# Editing a nanobody against a RelE/StbE family toxin

The target was an addiction module toxin of the RelE/StbE family, from Enterobacterales.

Target sequence: MRIEWSREAQEELWSIIDYIDERNPQAARRLHREIEAVVLSLPLNPLMHRLGRVDNTREIVVHPNYLIVYRIIGHIEVLSVIHAKREYP

Starting nanobody, numbered sequentially rather than by an antibody scheme: QVQLVESGGGLVQSGDSLRLSCTASGRSFIFFVMGWYRQAPGKRRELVADIGFLYITNYADSVKGRFTISRDNTKDTVYLQMNSLKPEDTAVYYCNAQRSRRTPPYWGKGTQVTVSS

Structure prediction before any mutation:
């Protein structure tokens, strides 16, 4: 099962990492490793994570401050990367 | 201070394959979006493919299914595997590295790819 990232999710992730790397490169490296580990494990158990706030989506907490929203539509589509306290949709 | 060095270009025939490499020096590019652009004579420089730090890839429509971008962050190197080459792929291919919108991107000097019929 492959993973696709929406344009919006890609831009959100890049913005988050760039912001952290500018202030604390070690924290940026840790976040990168944590997100990479979650992403690599996702195809193995795509239904293991809790339901999202939007129909047909799920959430993964990748860091206490950040989560990924995704859906399964024959493959995994990552829809957004958001701050864990941000209200959404 | 920072250099991007391309290699692997050359003259090939239609249907052949080539693999381009681009190695970054002077700093780590692990958090950069790395990519390849190309410019044919009389045309604008266009994106061919790029790859982000989580290996998220984007391709120009004209190369999808034929070209594959990859990266090795332990060597600060990005690769472009070009299969089923066509004469319209003839161009100078430039390596590109972008960290953020606030900083100018880095560009390599380019490597020529020529595809004869």

Every structure and every statement about binding here comes from computation, and none from experiment.

## CDR3 and CDR2 along the toxin's helices

The first mutant carried p.Arg101Leu, and its predicted affinity fell. Arg101, in the nanobody's CDR3, had made no steady contact with the toxin, and the leucine version could not be placed on the target with confidence. No lost contact explained the drop, and the starting design remained the parent sequence.

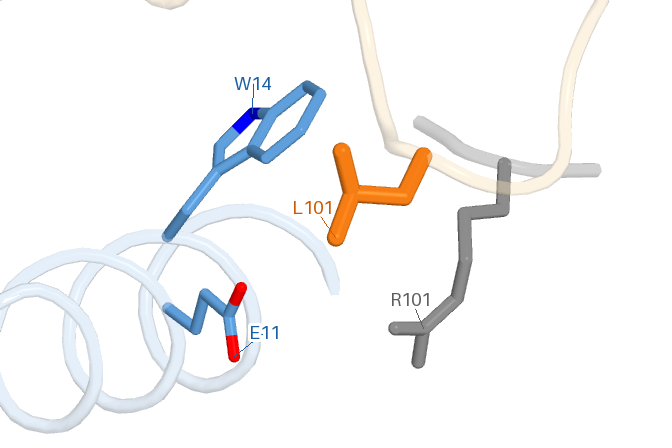
The p.Arg101Leu edit overlaid on the parent's pose near target Glu11 and Trp14, with the old side chain gray, the new one orange and target residues blue. In every panel, a dashed line is a polar contact in that particular model; the text goes by what most predictions agree on, which may be fewer bonds.

With p.Asn58Val, predicted affinity also fell. Asn58 in CDR2 had formed a hydrogen bond with the toxin's Gln10, which a valine side chain cannot do. The mutant had no reliable pose, so the missing bond was only a plausible cause, and the edit was dropped.

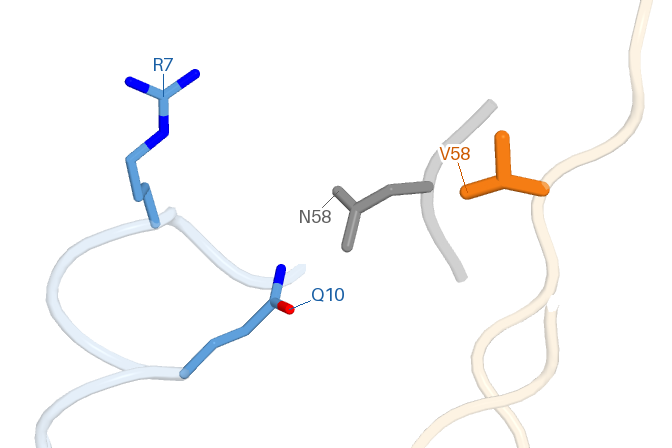
The p.Asn58Val edit with the toxin's Arg7 and Gln10.

Combining p.Phe53Leu with p.Arg101Leu raised predicted affinity sharply. In CDR2, Phe53 had rested against the toxin's Leu13, Ile17 and His32, with a backbone hydrogen bond to His32. Leu53 gave up that bond but kept all three neighbors and reached target Trp14 as well. Leu101 now lay against the toxin's Glu11 and Trp14, and the backbone of nanobody Phe31 gained a hydrogen bond to Trp14.

Since p.Arg101Leu alone had hurt, the difference pointed to Leu53, at least in this pairing. Its smaller, more flexible side chain may have let the loops settle around Trp14. This double mutant became the parent sequence.

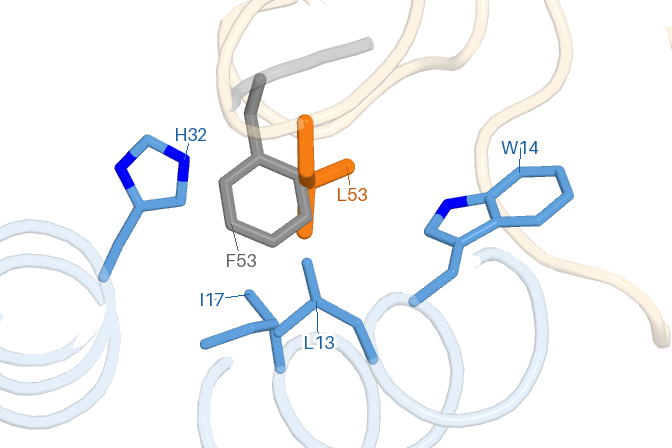
The p.Phe53Leu edit among target Leu13, Trp14, Ile17 and His32.

Next came p.Leu53Tyr, which sent predicted affinity steeply down. Leucine's contacts with the toxin's Leu13, Trp14, Ile17 and His32 gave way to an uncertain pose. Tyrosine brought back an aromatic ring and added a hydroxyl, probably too much bulk and polarity for this largely hydrophobic patch. Leu53 stayed.

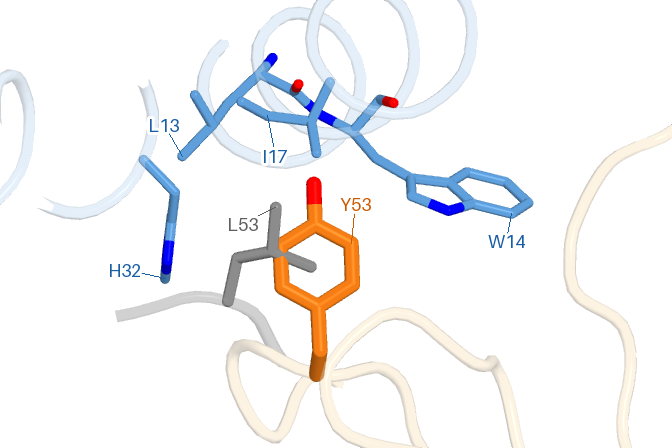
The p.Leu53Tyr edit with the toxin's Leu13, Trp14, Ile17 and His32.

A mutant pairing p.Ile56Glu with p.Leu101Pro showed a large fall in predicted affinity and was set aside. Glu56 in CDR2 still touched the toxin's Trp5 and Gln10, as isoleucine had, but put a charge beside an aromatic ring. Pro101 kept target Trp14 and lost Glu11.

The effects spread: nanobody Phe31 lost its backbone bond to Trp14, while Leu53 stopped packing against target Leu13 and His32, though it gained a backbone bond to the latter. Either the new charge or a proline-stiffened CDR3 could have been responsible.

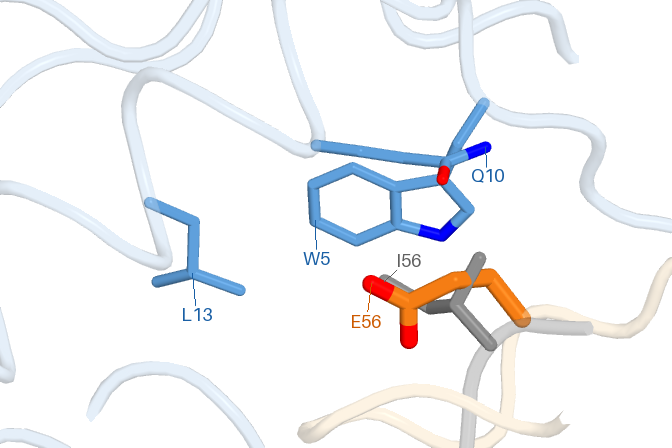
The p.Ile56Glu edit beside target Trp5, Gln10 and Leu13.

## CDR1 and CDR2 around target His32

Predicted affinity dropped heavily when p.Phe31Met was made together with p.Leu54Asn. Phe31 in CDR1 had spanned the toxin's Ile17, Asp21, Ala28, Arg29 and His32. Leu54 in CDR2 had covered target Trp5, on a strand, and the helical residues Leu13, His32 and Glu36. The mutant yielded no dependable pose and was discarded. Losing a flat ring and turning a hydrophobic side chain polar could each have been costly.

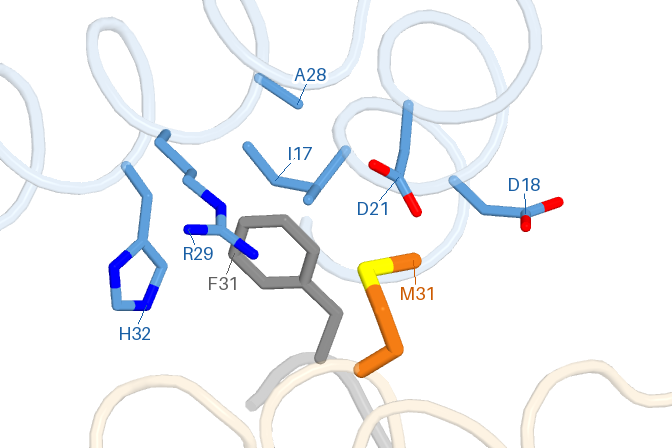
The p.Phe31Met edit overlaid on the parent's pose, with target Ile17, Asp18, Asp21, Ala28, Arg29 and His32.

For p.Asp50Glu with p.Leu53Val, predicted affinity again fell a long way. Glu50 in CDR2 preserved aspartate's salt bridge to the toxin's Arg7. Val53 retained target Leu13 and Trp14 but no longer reached Ile17 or His32. The shorter side chain probably underfilled the patch, although the longer acid may have contributed. Neither edit was kept.

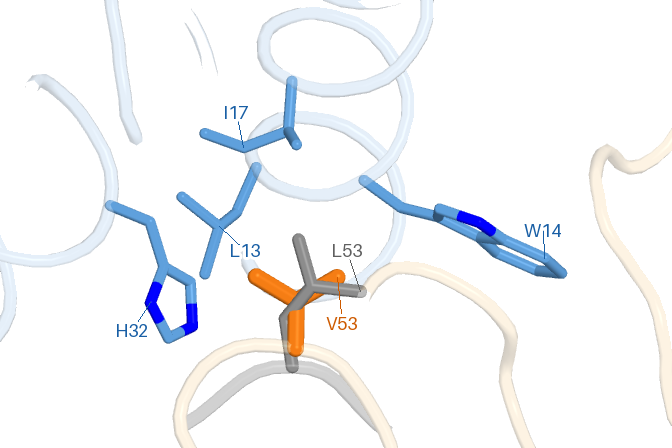
The p.Leu53Val edit with target Leu13, Trp14, Ile17 and His32.

## The loops surrounding target Trp14

The edits p.Ile56Leu and p.Arg99Gln left predicted affinity essentially unchanged. Leu56 sat against the toxin's Trp5 and Gln10 just as isoleucine had. In CDR3, Gln99 lost arginine's salt bridge to target Asp21 but held the backbone hydrogen bond to Trp14. Unless the edits offset each other, that salt bridge seemed dispensable. The parent sequence stayed as it was.

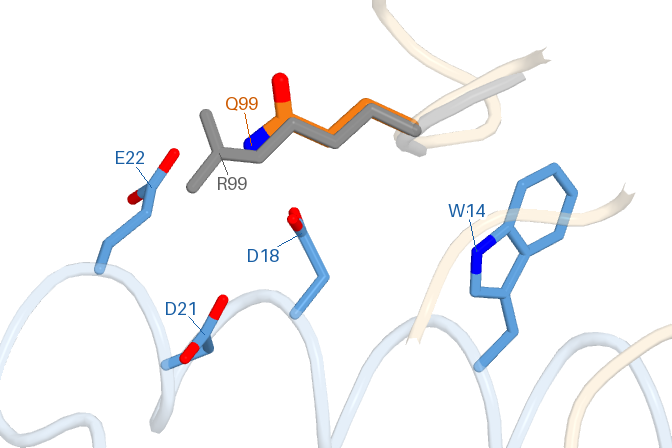
The p.Arg99Gln edit near the toxin's Trp14, Asp18, Asp21 and Glu22.

Two CDR1 edits, p.Phe31Trp and p.Val33Phe, together lowered predicted affinity. Trp31 covered the same five target residues as phenylalanine and added a hydrogen bond to Asp21, but lacked the backbone bond to Trp14. Phe33 touched target Trp14 as valine had, while the nanobody's Gln98 and Leu101 both lost contact with it. Nanobody Leu54 picked up the toxin's Ile35. The pair was not carried forward.

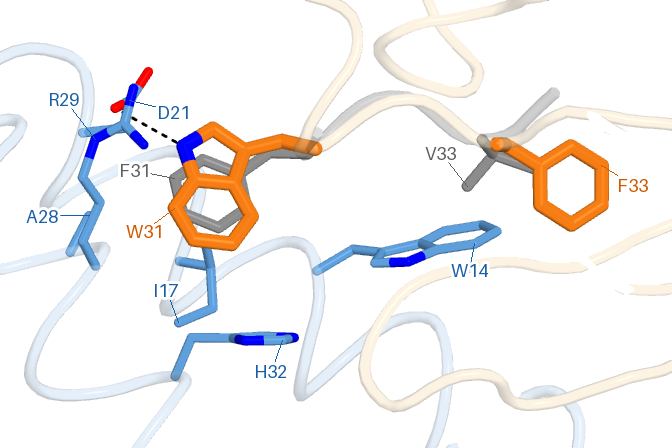
The p.Phe31Trp and p.Val33Phe edits with target Trp14, Ile17, Asp21, Ala28, Arg29 and His32.

On its own, p.Phe31Trp made predicted affinity rise, and it joined the parent sequence. Trp31 kept the packing against the toxin's Ile17, Asp21, Ala28, Arg29 and His32, along with the backbone bond to Trp14. It also formed the hydrogen bond to Asp21, something an indole NH can offer and a phenyl ring cannot. This placed the previous loss on Phe33, whose ring had probably crowded CDR3 away from Trp14.

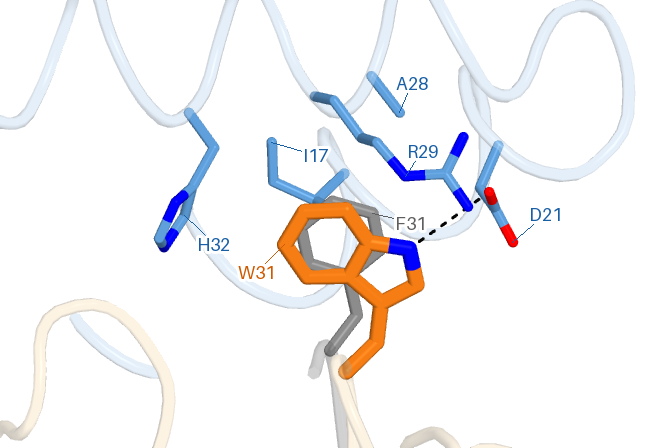
The p.Phe31Trp edit among the toxin's Ile17, Asp21, Ala28, Arg29 and His32.

## CDR2 and CDR1 from target Trp5 to Asp21

Introducing p.Leu54Pro and p.Ile56Val cut predicted affinity severely. Leu54 had supplied broad packing and a backbone hydrogen bond to the toxin's His32, and Ile56 had covered target Trp5 and Gln10. No convincing pose emerged for the mutant. Proline restricts the backbone and removes its NH, and both edits trimmed hydrophobic surface, so either might have unsettled CDR2. The parent sequence was retained.

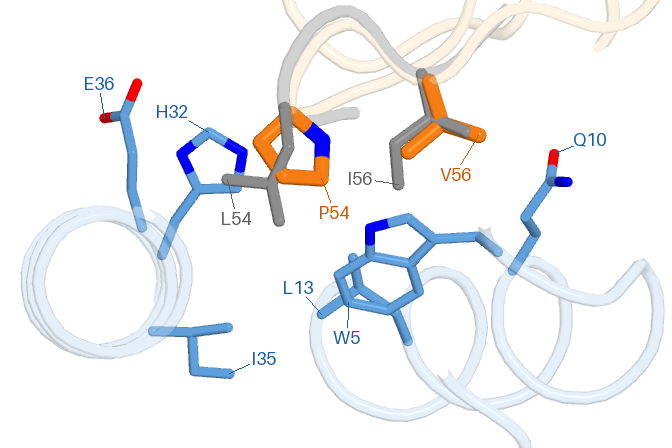
The p.Leu54Pro and p.Ile56Val edits overlaid on the parent's pose, with target Trp5, Gln10, Leu13, His32, Ile35 and Glu36.

A steep fall in predicted affinity followed p.Asp50Glu with p.Leu53Phe, and both were dropped. Without a trustworthy pose, neither the salt bridge from position 50 to target Arg7 nor the packing at position 53 could be assessed. Phenylalanine had been workable in the starting design, but the result fitted a preference for leucine. Glu50 had now appeared in two poor mutants and remained a suspect too.

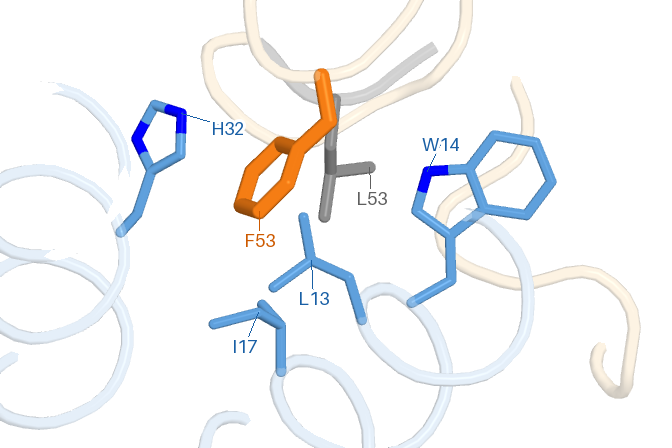
The p.Leu53Phe edit beside target Leu13, Trp14, Ile17 and His32.

The mutant with p.Trp31Gly and p.Asn58Tyr lost a great deal of predicted affinity. Glycine removed the whole ring system that had spanned five toxin residues and bonded to Asp21. Tyrosine replaced a compact amide that had leaned on target Arg7 and bonded to Gln10. The complex could not be modelled confidently, leaving the blame undivided, and neither edit was adopted.

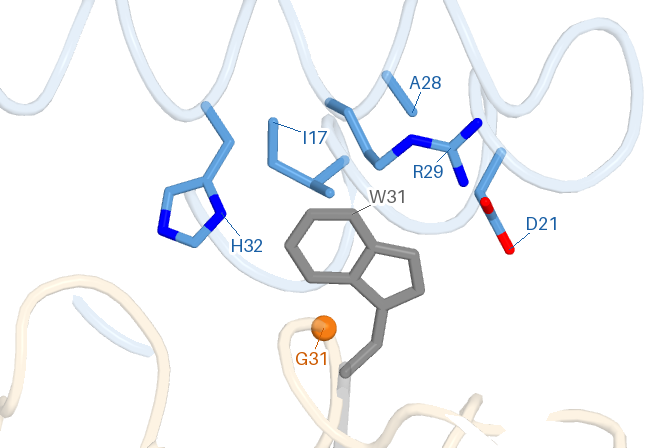
The p.Trp31Gly edit with the toxin's Ile17, Asp21, Ala28, Arg29 and His32.

With p.Val33Arg and p.Ile56Val, predicted affinity fell sharply. Arg33 still touched the toxin's Trp14 but brought its positive charge close to target Arg7. Val56 kept isoleucine's contacts with target Trp5 and Gln10. Repulsion was the more visible explanation, though a cost from the smaller valine could not be excluded. The parent sequence did not change.

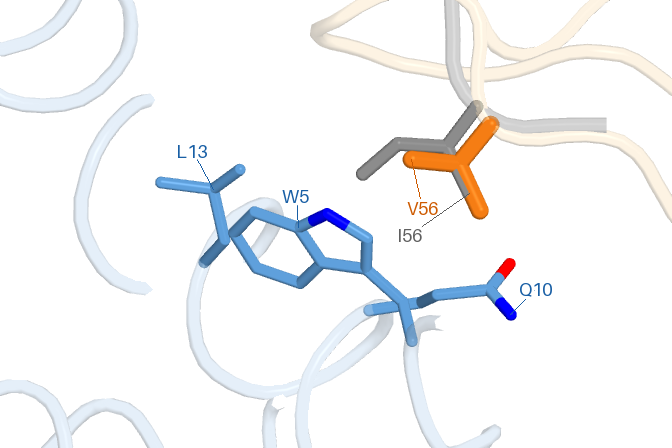
The p.Ile56Val edit near target Trp5, Gln10 and Leu13.

## Charged positions and their neighbors

Predicted affinity rose with p.Tyr55Asp and p.Arg99Lys, and both entered the parent sequence. Position 55 in CDR2 made no steady target contact as either residue. Arg99 had formed salt bridges with the toxin's Asp18 and Asp21 in the parent; Lys99 kept only the one to Asp18, plus the backbone bond to Trp14. The contacts did not explain the gain, and neither edit could be credited alone.

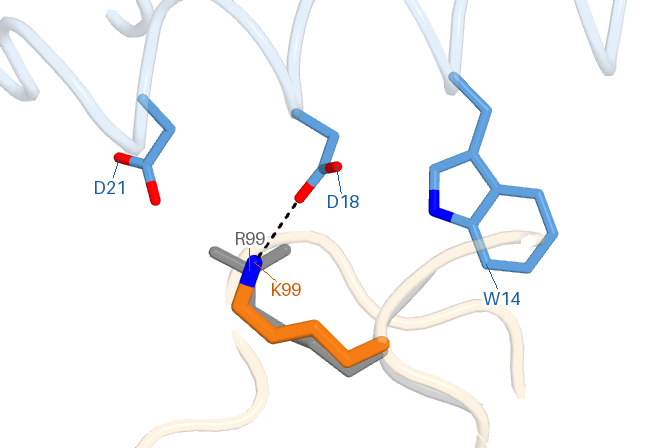
The p.Arg99Lys edit with the toxin's Trp14, Asp18 and Asp21.

The combination of p.Asp50Tyr and p.Leu53Asp drove predicted affinity far down and was rejected. Tyr50 removed the charge that had paired with target Arg7, while Asp53 put a carboxylate where leucine had met the toxin's Leu13, Trp14, Ile17 and His32. The pose was unreliable, but a broken salt bridge and a charge in a hydrophobic patch were both plausible penalties.

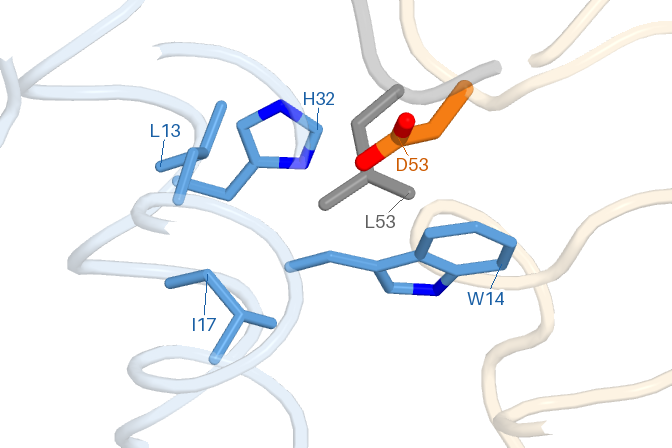
The p.Leu53Asp edit among target Leu13, Trp14, Ile17 and His32.

Reverting two positions with p.Trp31Phe and p.Leu101Arg held predicted affinity about level. Phe31 kept tryptophan's packing but lost the hydrogen bond to target Asp21. Arg101 stayed against the toxin's Trp14 and formed a salt bridge with Glu11, though it also approached the like-charged Arg7. Nanobody Lys99 gained a salt bridge to Asp21. Gains and losses may have cancelled, and the parent sequence stood.

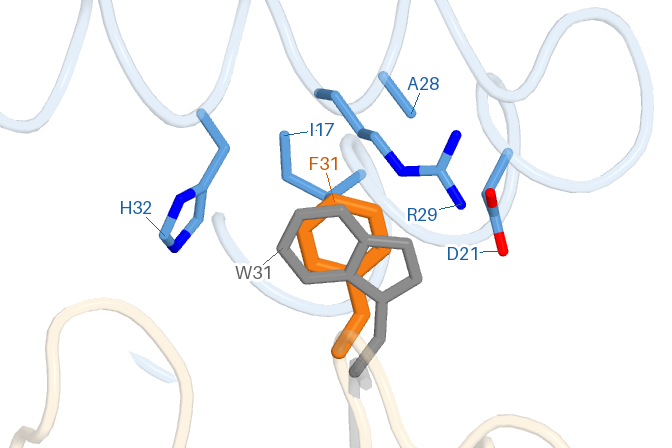
The p.Trp31Phe edit with target Ile17, Asp21, Ala28, Arg29 and His32.

## The whole interface

The best design carried p.Phe31Trp, p.Phe53Leu, p.Tyr55Asp, p.Arg99Lys and p.Arg101Leu. Its predicted affinity was far above that of the starting nanobody, and its interface was modelled with confidence.

Best sequence: QVQLVESGGGLVQSGDSLRLSCTASGRSFIWFVMGWYRQAPGKRRELVADIGLLDITNYADSVKGRFTISRDNTKDTVYLQMNSLKPEDTAVYYCNAQKSLRTPPYWGKGTQVTVSS

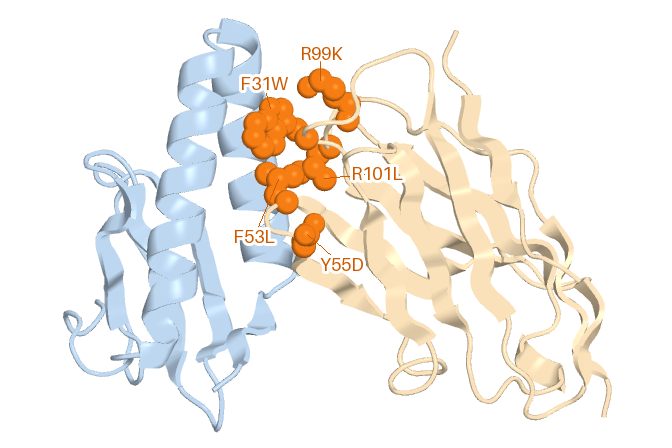
The complete complex, with the target pale blue, the nanobody pale orange and side chains that differ from the start as orange spheres.

The predictions favored a hydrophobic core drawn from all three loops. Position 31 suited a large aromatic, preferably tryptophan, which covered the toxin's surface from Ile17 to His32 and bonded to Asp21. Position 53 suited leucine, which reached target Leu13, Trp14, Ile17 and His32. Nanobody Leu54 and Ile56 extended the core to the toxin's Trp5, with leucine apparently acceptable at 56. Target Trp14 was the hub, also enclosed by the nanobody's Val33, Gln98 and Leu101 and bonded to the backbone at 31 and 99. Arginine at 101 appeared tolerable too.

Around that core, the favored design matched polar groups. Nanobody Asp50 paired with target Arg7, and Asn58 bonded to Gln10. In CDR3, Lys99 and Arg102 both paired with the toxin's Asp18, and Arg102 also reached Glu22, although the charge at 99 seemed optional.

The clearest things to avoid, by these predictions, were tyrosine at 53, phenylalanine at 33 and valine at 58. Evidence from paired edits was less certain, but argued against shrinking 31 or 53, placing polar or charged side chains at 53, 54 or 56, putting proline at 54 or 101, replacing Asp50, or pointing a positive charge from position 33 toward the toxin's Arg7.